# Fitting an antibody to the loops of a granulin domain

A lone arginine stands out in this binding site, a charged side chain among aromatic rings and leucines. It belongs to a granulins domain-containing protein from Characiphysae, and the binder facing it is an antibody Fv.

The target sequence, possibly one domain of the protein: MHTGNIRCSSYFYCPAANTCCKTLTGQWGCCPYILGQCCKDGKHCCERGYECDVTFSSCKKKGFLSIPAQLKRKALLL

The starting antibody: VH: EVKLVESGGGLVKPGGSLKLSCTASGITSNIYILSWVRQIPEKRLEWVASIMSDGKINYPDSVKGRFTISRDNVRNILYLQMSSLRSEDTALYYCARRVQKVYWGQGTLVTVSS VL: DIVMTQAAFSNPVTLGTSASISCRSTKSLDIDPGNTLLYWYLQKPGQSPQLLIYQLSNRNSGVPDRFSSSGSGTDFTLRISRVEAEDVGVYYCAQVMPLSSTFGGGTKLEIK

Predicted structure:
């Protein structure tokens, strides 16, 4: 198996090609990008190589157009 | 389809040893837990060993130091090595596999008796 | 250490009516909101346990929607509406952690 599900913790995991991100309350969520960037609001994430803007509504990379930030999905309980 | 088939049960004297096997097929996830659960006749179910796909292992105090769970990932076989067996270990031993849902085998009977 | 407690018998039920089976744990089974470590099994005579409900409220494939589970914290209930003869057996609740499990003693469902 080249890629598989991603273990976040003892109790939680995310589907393949996702990244584990924590919410502000410490719960796990799943960013729908490989090596995604978790935003500091605990709700959104960006693709690898992008940064969350200050409002967490878009993802920015120098020299590229801004794209919408993605909402995390709930992590799966083992 | 996940299928689990236990074997290796039988009659053994107190203080003896026995090794159970469980052939597991249909495992499609890289994250899973394999377990042994026993049912003492006309009594409750009792978990006795688990191994996770990352190699972490756990046992309850009732069998710790006497039972060893292991697996052969090439052949997809789960083992339970039982030592220092007691009459209380007499039970139907099930193999189980879980991610979120749980699949059970049909069980193999172990009888510990003089 | 967590203990799961069930009564050994339900009240006998008439076919087509509802039954409830209670389960209590000595510690909360909630990991966080919406994530509860409670499982329900049915063991019919001569068979291995079969999964009914996982993680509090998710019905296993092939389990009719007349089976439902509710509760939180330490108190849980399996409800069976429109009980059928095939529902006879022993119902177990369980706390299921990644590397351990603790089962209730089972509740036998009886038909009048």
């Amino acid at each position: 198996m080249h890629t598989g599900n991603i273990r976040c913790s003892s109790y939680f995991y995310c589907p393949a090609a996702n990244t584990c991100c924590k919410t502000l309350t410490g719960q796990w969520g799943c960013c729908p990008y490989i090596l995604g960037q978790c935003c500091k609001d605990g709700k959104h994430c960006c693709e690898r190589g992008y940064e969350c803007d200050v409002t967490f509504s878009s993802c920015k990379k120098k020299g590229f157009l801004s794209i919408p930030a993605q909402l995390k999905r709930k992590a799966l309980l083992l | 389809e996940v299928k689990l088939v236990e074997s290796g049960g039988g009659l053994v004297k107190p203080g003896g040893s026995l090794k159970l096997s469980c052939t597991a097929s249909g495992i499609t996830s890289n994250i899973y837990i394999l377990s042994w659960v026993r049912q003492i006749p006309e009594k409750r179910l009792e978990w006795v060993a688990s191994i996770m796909s990352d190699g972490k292992i756990n046992y309850p105090d009732s069998v710790k130091g006497r039972f060893t769970i292991s697996r052969d990932n090439v052949r997809n076989i789960l083992y339970l090595q039982m030592s220092s067996l007691r009459s209380e270990d007499t039970a139907l031993y099930y193999c189980a596999r879980r991610v979120q849902k749980v699949y059970w085998g049909q069980g193999t009977l172990v009888t510990v008796s003089s | 250490d967590i203990v799961m407690t069930q009564a050994a018998f339900s009240n006998p039920v008439t076919l087509g009516t509802s039954a409830s089976i209670s389960c209590r744990s000595t510690k909360s089974l909630d990991i966080d909101p919406g994530n509860t470590l409670l499982y329900w099994y049915l063991q019919k005579p001569g068979q291995s346990p079969q999964l009914l409900i996982y993680q509090l409220s998710n019905r296993n494939s092939g389990v009719p929607d007349r089976f439902s589970s509710s509760g939180s914290g330490t108190d849980f209930t399996l409800r069976i509406s429109r009980v059928e003869a095939e529902d006879v057996g022993v119902y177990y609740c369980a706390q299921v952690m990644p590397l351990s499990s603790t089962f209730g003693g089972g509740t036998k469902l009886e038909i009048k």

All structures and binding effects described here are computed predictions, not measurements. Numbering is sequential along each chain.

At the start, the heavy chain meets target Gly4, Asn5, Arg7 and Tyr13, while the light chain covers target Tyr11 and Phe12. Both reach the target's tail around Leu77 and Leu78. A script chooses the substitutions, and each variant is built on and compared with the current lead, the best design so far.

## Around target Asn5 and Arg7

What happens when heavy-chain N30G is combined with light-chain D32N/N35K? The variant comes out far behind in the prediction. In the current lead, heavy-chain Asn30 rests against target Gly4 and Asn5 and hydrogen-bonds to the latter's backbone. Light-chain Asp32 touches target Gln27, and light-chain Asn35 meets target Phe12 and Leu77. Glycine removes a side chain and lysine brings charge to a greasy patch. Either could matter, but the variant cannot be placed reliably.

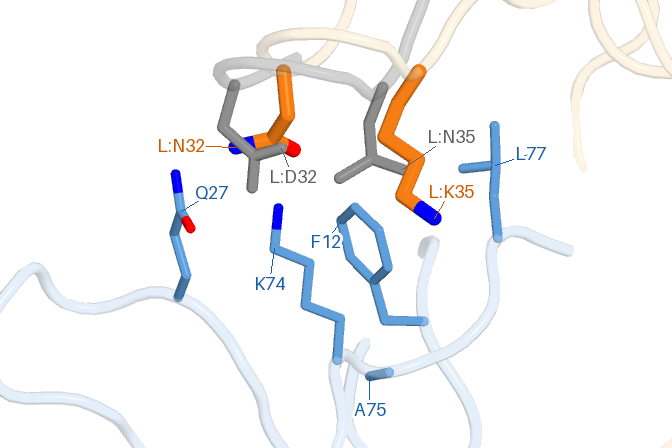
Light-chain D32N/N35K near target Phe12, Gln27 and Leu77, with old side chains gray, new ones orange and target residues blue. The close-ups each come from a single predicted structure, whose polar contacts are dashed; some don't hold up in repeat predictions, and the text doesn't count them.

How does heavy-chain I31L/D54E fare with light-chain P33K? It is predicted to impair binding. Heavy-chain Glu54 keeps aspartate's salt bridge to target Arg7, and light-chain Lys33, like the proline, only grazes the target. Heavy-chain Leu31 loses isoleucine's contact with target Leu78, but heavy-chain Ile33 picks it up, and light-chain Asp32 gains a hydrogen bond to target Gln27. These contacts do not explain the decline.

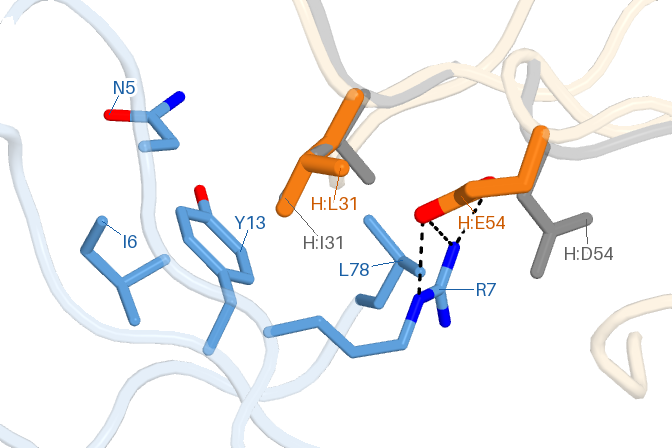
Heavy-chain I31L/D54E with target Asn5, Arg7, Tyr13 and Leu78.

What about heavy-chain N30Y/M52E plus light-chain L37W? This is computed to be strongly unfavorable, and no dependable binding geometry emerges. Heavy-chain Met52 only brushes target Arg7 in the current lead, whereas light-chain Leu37 nestles against target Tyr11 and Leu77. Tryptophan may be too bulky there, and the hydrogen-bonding amide of heavy-chain Asn30 is again gone.

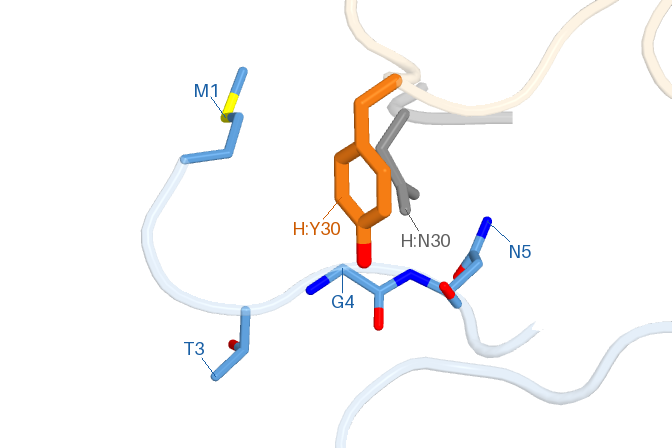
Heavy-chain N30Y, overlaid on the earlier design's pose, beside target Thr3, Gly4 and Asn5.

## The aromatic patch and its borders

Where does heavy-chain V99M with light-chain Q55F/M97Y land? It is inferior by the score. Heavy-chain Met99 contacts target Tyr13 as valine does, and light-chain Tyr97 engages target Tyr11 more fully than methionine. Light-chain Phe55 lies against target Leu77 and Leu78 but cannot make glutamine's hydrogen bond to the Leu77 backbone. The backbone bond from light-chain Gly34 to target Lys74 also disappears. The added packing may not repay these polar losses.

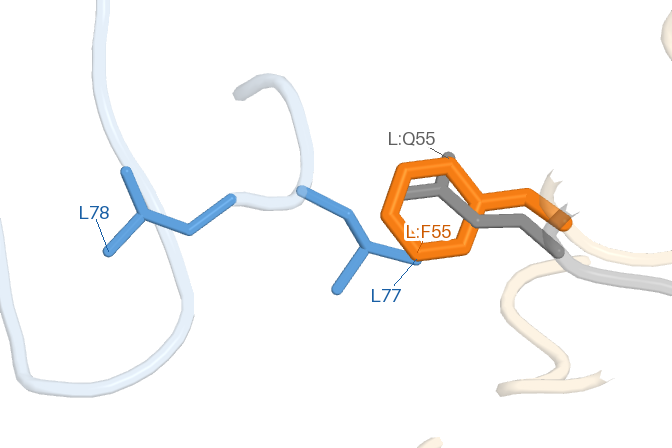
Light-chain Q55F beside target Leu77 and Leu78.

What follows from heavy-chain N30I/I31F and light-chain L37F? They are expected to hurt binding badly. In the current lead, heavy-chain Ile31 fits among target Asn5, Arg7, Tyr13 and Leu78. A phenyl ring might crowd that space, or the one light-chain Leu37 fills, and heavy-chain Ile30 has no polar side chain. With the variant's placement uncertain, these remain guesses.

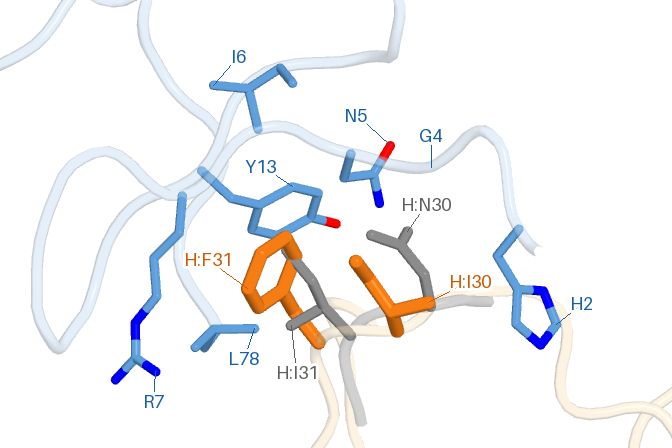
Heavy-chain N30I/I31F with target Gly4, Asn5, Arg7, Tyr13 and Leu78.

What does light-chain D32Y/P33L/G34I do? It falls far behind in the prediction, without a trustworthy model of the complex. The original stretch runs past target Gln27 and Lys74, with light-chain Gly34 bonding to the lysine through its backbone. Proline and glycine both shape turns, so replacing them together could distort the loop.

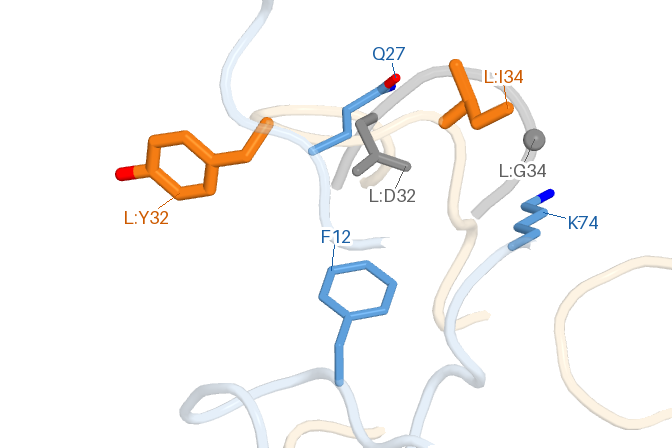
Light-chain D32Y/G34I, overlaid on the earlier design's pose, near target Phe12, Gln27 and Lys74.

## The heavy-chain loops and their neighbors

How does heavy-chain I31V/D54E/K56H compare? It is far inferior by the score. In the current lead, heavy-chain Asp54 pairs with target Arg7 while heavy-chain Lys56 holds a like charge nearby. Histidine should ease that repulsion, although valine may underfill the space of heavy-chain Ile31. No reliable structure is available to settle the cause.

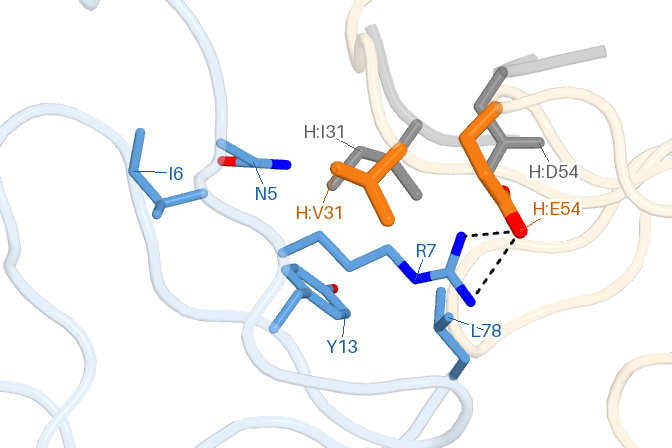
Heavy-chain I31V/D54E among target Asn5, Arg7, Tyr13 and Leu78.

What comes of heavy-chain V99F/Q100R with light-chain I31L? The variant is predicted to improve binding and becomes the current lead, carrying all three substitutions forward. Heavy-chain Phe99 keeps valine's contact with target Tyr13 and extends to Leu78. Heavy-chain Arg100 preserves glutamine's hydrogen bond to the target Leu77 backbone while also leaning on target Tyr13 and Leu78. Arginine suits such a spot, with a long stem for packing and a tip that donates hydrogen bonds.

Light-chain Leu31 covers target Tyr11 and Phe12 as before. Light-chain Gln55 gains a bond to the target Leu78 backbone, while light-chain Gly34 loses its bond to target Lys74. Fuller packing by the heavy chain is a plausible source of the gain, though no substitution is tested alone.

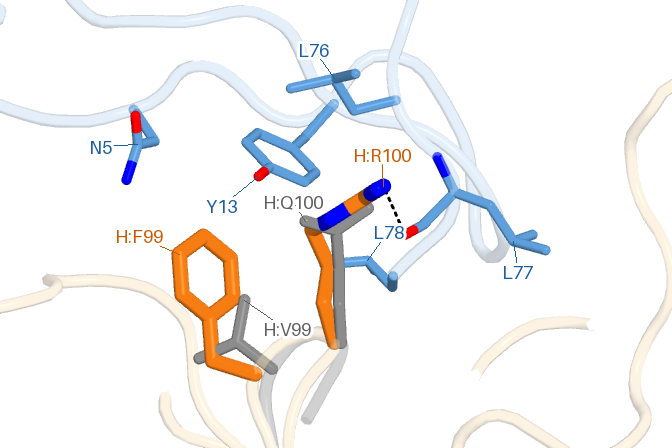
Heavy-chain V99F/Q100R with target Tyr13, Leu77 and Leu78.

What is the effect of heavy-chain N30Y with light-chain D32W/P33S? It is computed to be highly unfavorable, leaving the binding mode unresolved. In the current lead, light-chain Asp32 only skims target Phe12 and Gln27, and the light-chain Pro33 backbone bonds to target Lys74. Disturbing that loop may contribute, as may losing heavy-chain Asn30's hold on target Asn5.

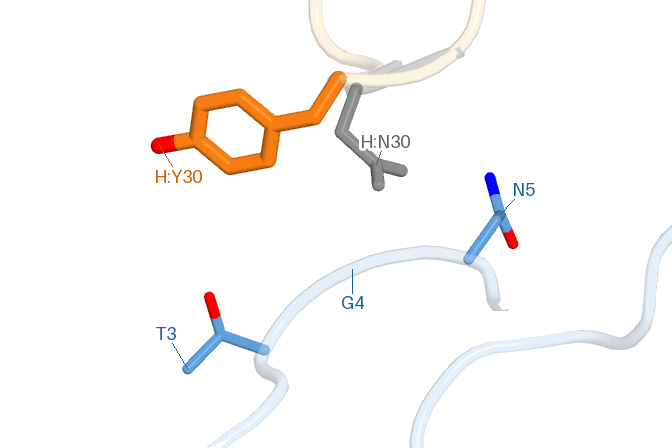
Heavy-chain N30Y, superimposed on the earlier design's pose, near target Thr3, Gly4 and Asn5.

And heavy-chain I31L/D54W with light-chain P33E? This variant comes out ahead in the prediction, and all three substitutions pass into the current lead. Heavy-chain Trp54 gives up the salt bridge and instead lies against target Arg7, which is no longer close to the like charge of heavy-chain Lys56. Tryptophan's broad, electron-rich ring is a good partner for arginine, so a cation–π interaction may be involved.

Heavy-chain Leu31 retains isoleucine's partners, and light-chain Glu33 loses the backbone bond to target Lys74. Since heavy-chain I31L also appears in an earlier losing variant, the new surroundings of target Arg7 seem the likelier explanation, though an unproven one.

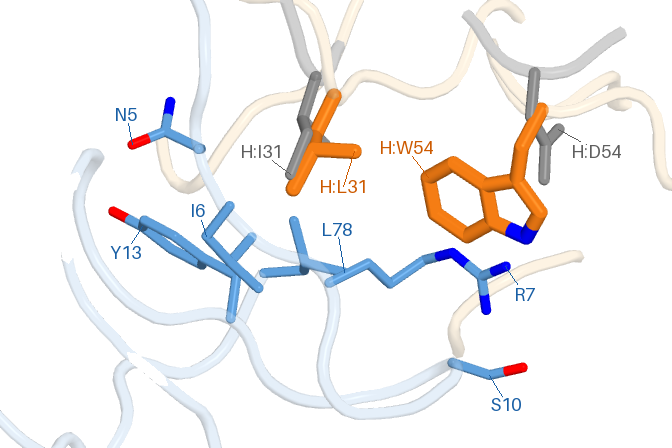
Heavy-chain I31L/D54W with target Asn5, Arg7, Tyr13 and Leu78.

## The leucine tail and the interface rim

How does heavy-chain R100Y do alongside light-chain L31V/D32Y? The combination is expected to hurt binding. Heavy-chain Tyr100 hardly reaches target Tyr13, Leu77 and Leu78, giving up arginine's packing and hydrogen bond. Light-chain Asn35 also loses touch with target Leu77. Light-chain Val31 keeps its aromatic partners and light-chain Tyr32 settles against target Phe12 and Gln27, but apparently this cannot offset a looser hold on the tail.

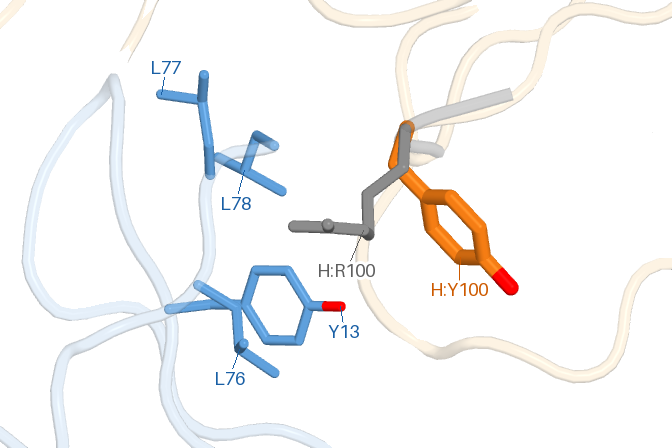
Heavy-chain R100Y beside target Tyr13, Leu77 and Leu78.

What if heavy-chain N30D/R100M joins light-chain Q55E? Binding is predicted to be severely impaired, and the variant has no credible docked position. All three original residues hydrogen-bond to the target backbone, at Asn5, Leu77 or Leu78. Their replacements normally cannot donate side-chain hydrogen bonds, which may leave backbone carbonyls without partners.

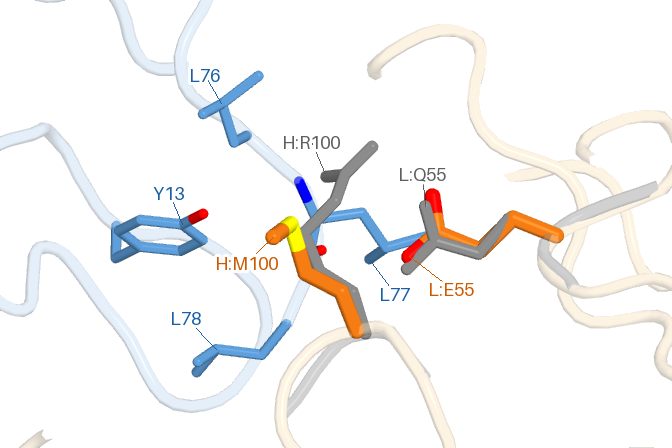
Heavy-chain R100M and light-chain Q55E, overlaid on the earlier design's pose, with target Tyr13, Leu77 and Leu78.

Where do heavy-chain N30G/R98Y and light-chain L37W leave the design? It ends up far behind in the prediction. Heavy-chain Arg98 bonds to the target Leu78 backbone in the current lead, and tyrosine may not reproduce that geometry. The new contacts are uncertain, however, and both other substitutions have already appeared in large setbacks.

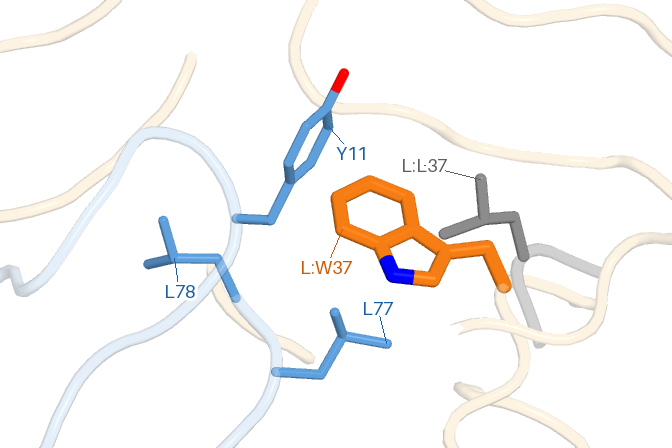
Light-chain L37W with target Tyr11, Leu77 and Leu78.

How about heavy-chain S29H/W54F with light-chain E33T? The set is computed to be unfavorable, despite several new contacts. Heavy-chain His29, replacing a serine that just reaches target Asn5, makes a backbone hydrogen bond with target His2. Heavy-chain Phe54 stays on target Arg7 and adds Ser10. Light-chain Thr33 engages target Phe12, Gln27 and Lys74, where glutamate makes little contact. Yet heavy-chain Arg100, itself unchanged, loses its packing and hydrogen bond. Its grip may be worth more than the gains elsewhere.

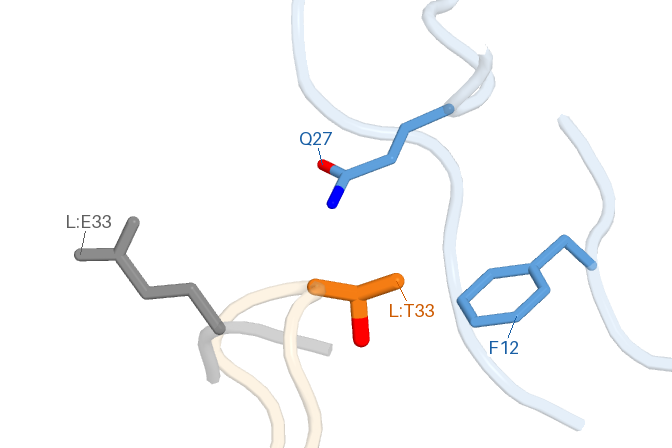
Light-chain E33T beside target Phe12 and Gln27.

What results from heavy-chain S29H/R98Y with light-chain Q55M? The variant is far inferior by the score, and its placement is unclear. In the current lead, heavy-chain Arg98 and light-chain Gln55 both bond to the backbone of the target's tail. Methionine is close to glutamine in size but lacks the amide, so lost hydrogen bonding is a reasonable suspect.

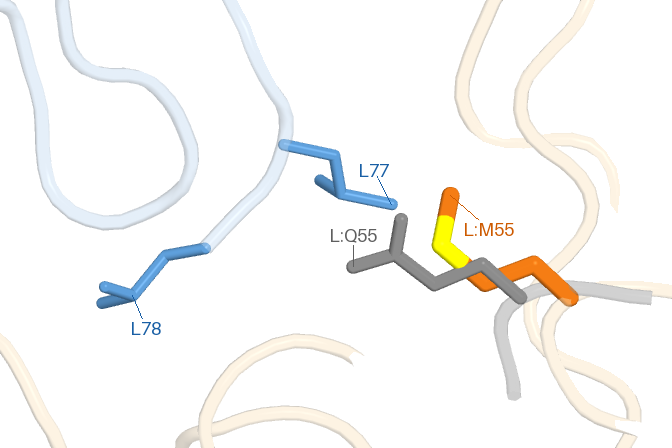
Light-chain Q55M beside target Leu77 and Leu78.

## The whole interface

The best design overall carries heavy-chain I31L/D54W/V99F/Q100R and light-chain I31L/P33E. It is far superior to the start by the score, and its interface is predicted with moderate confidence.

Its sequence: VH: EVKLVESGGGLVKPGGSLKLSCTASGITSNLYILSWVRQIPEKRLEWVASIMSWGKINYPDSVKGRFTISRDNVRNILYLQMSSLRSEDTALYYCARRFRKVYWGQGTLVTVSS VL: DIVMTQAAFSNPVTLGTSASISCRSTKSLDLDEGNTLLYWYLQKPGQSPQLLIYQLSNRNSGVPDRFSSSGSGTDFTLRISRVEAEDVGVYYCAQVMPLSSTFGGGTKLEIK

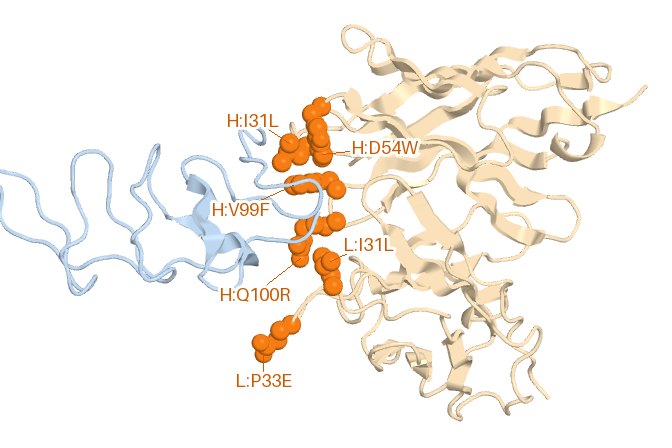
The final complex, with the target pale blue, the antibody pale orange and side chains that differ from the start as orange spheres.

What does this target want from a binder? The predictions favor broad packing surfaces: tryptophan at heavy-chain 54 against target Arg7, and phenylalanine and arginine at heavy-chain 99 and 100 against target Tyr13 and Leu78. Medium aliphatic side chains suit heavy-chain 31, beside target Tyr13, and light-chain 31 and 37, around target Tyr11.

They also favor hydrogen-bond donors facing the target backbone: heavy-chain Asn30 at target Asn5, and heavy-chain Arg98, heavy-chain Arg100 and light-chain Gln55 along the tail. Although that tail is rich in leucine, its backbone appears to need polar partners.

The predictions argue against removing those donors, putting an aromatic ring at light-chain 37, or rebuilding light-chain 32–34 with bulky residues. Because every variant changes several positions together, these preferences are inferred from combinations.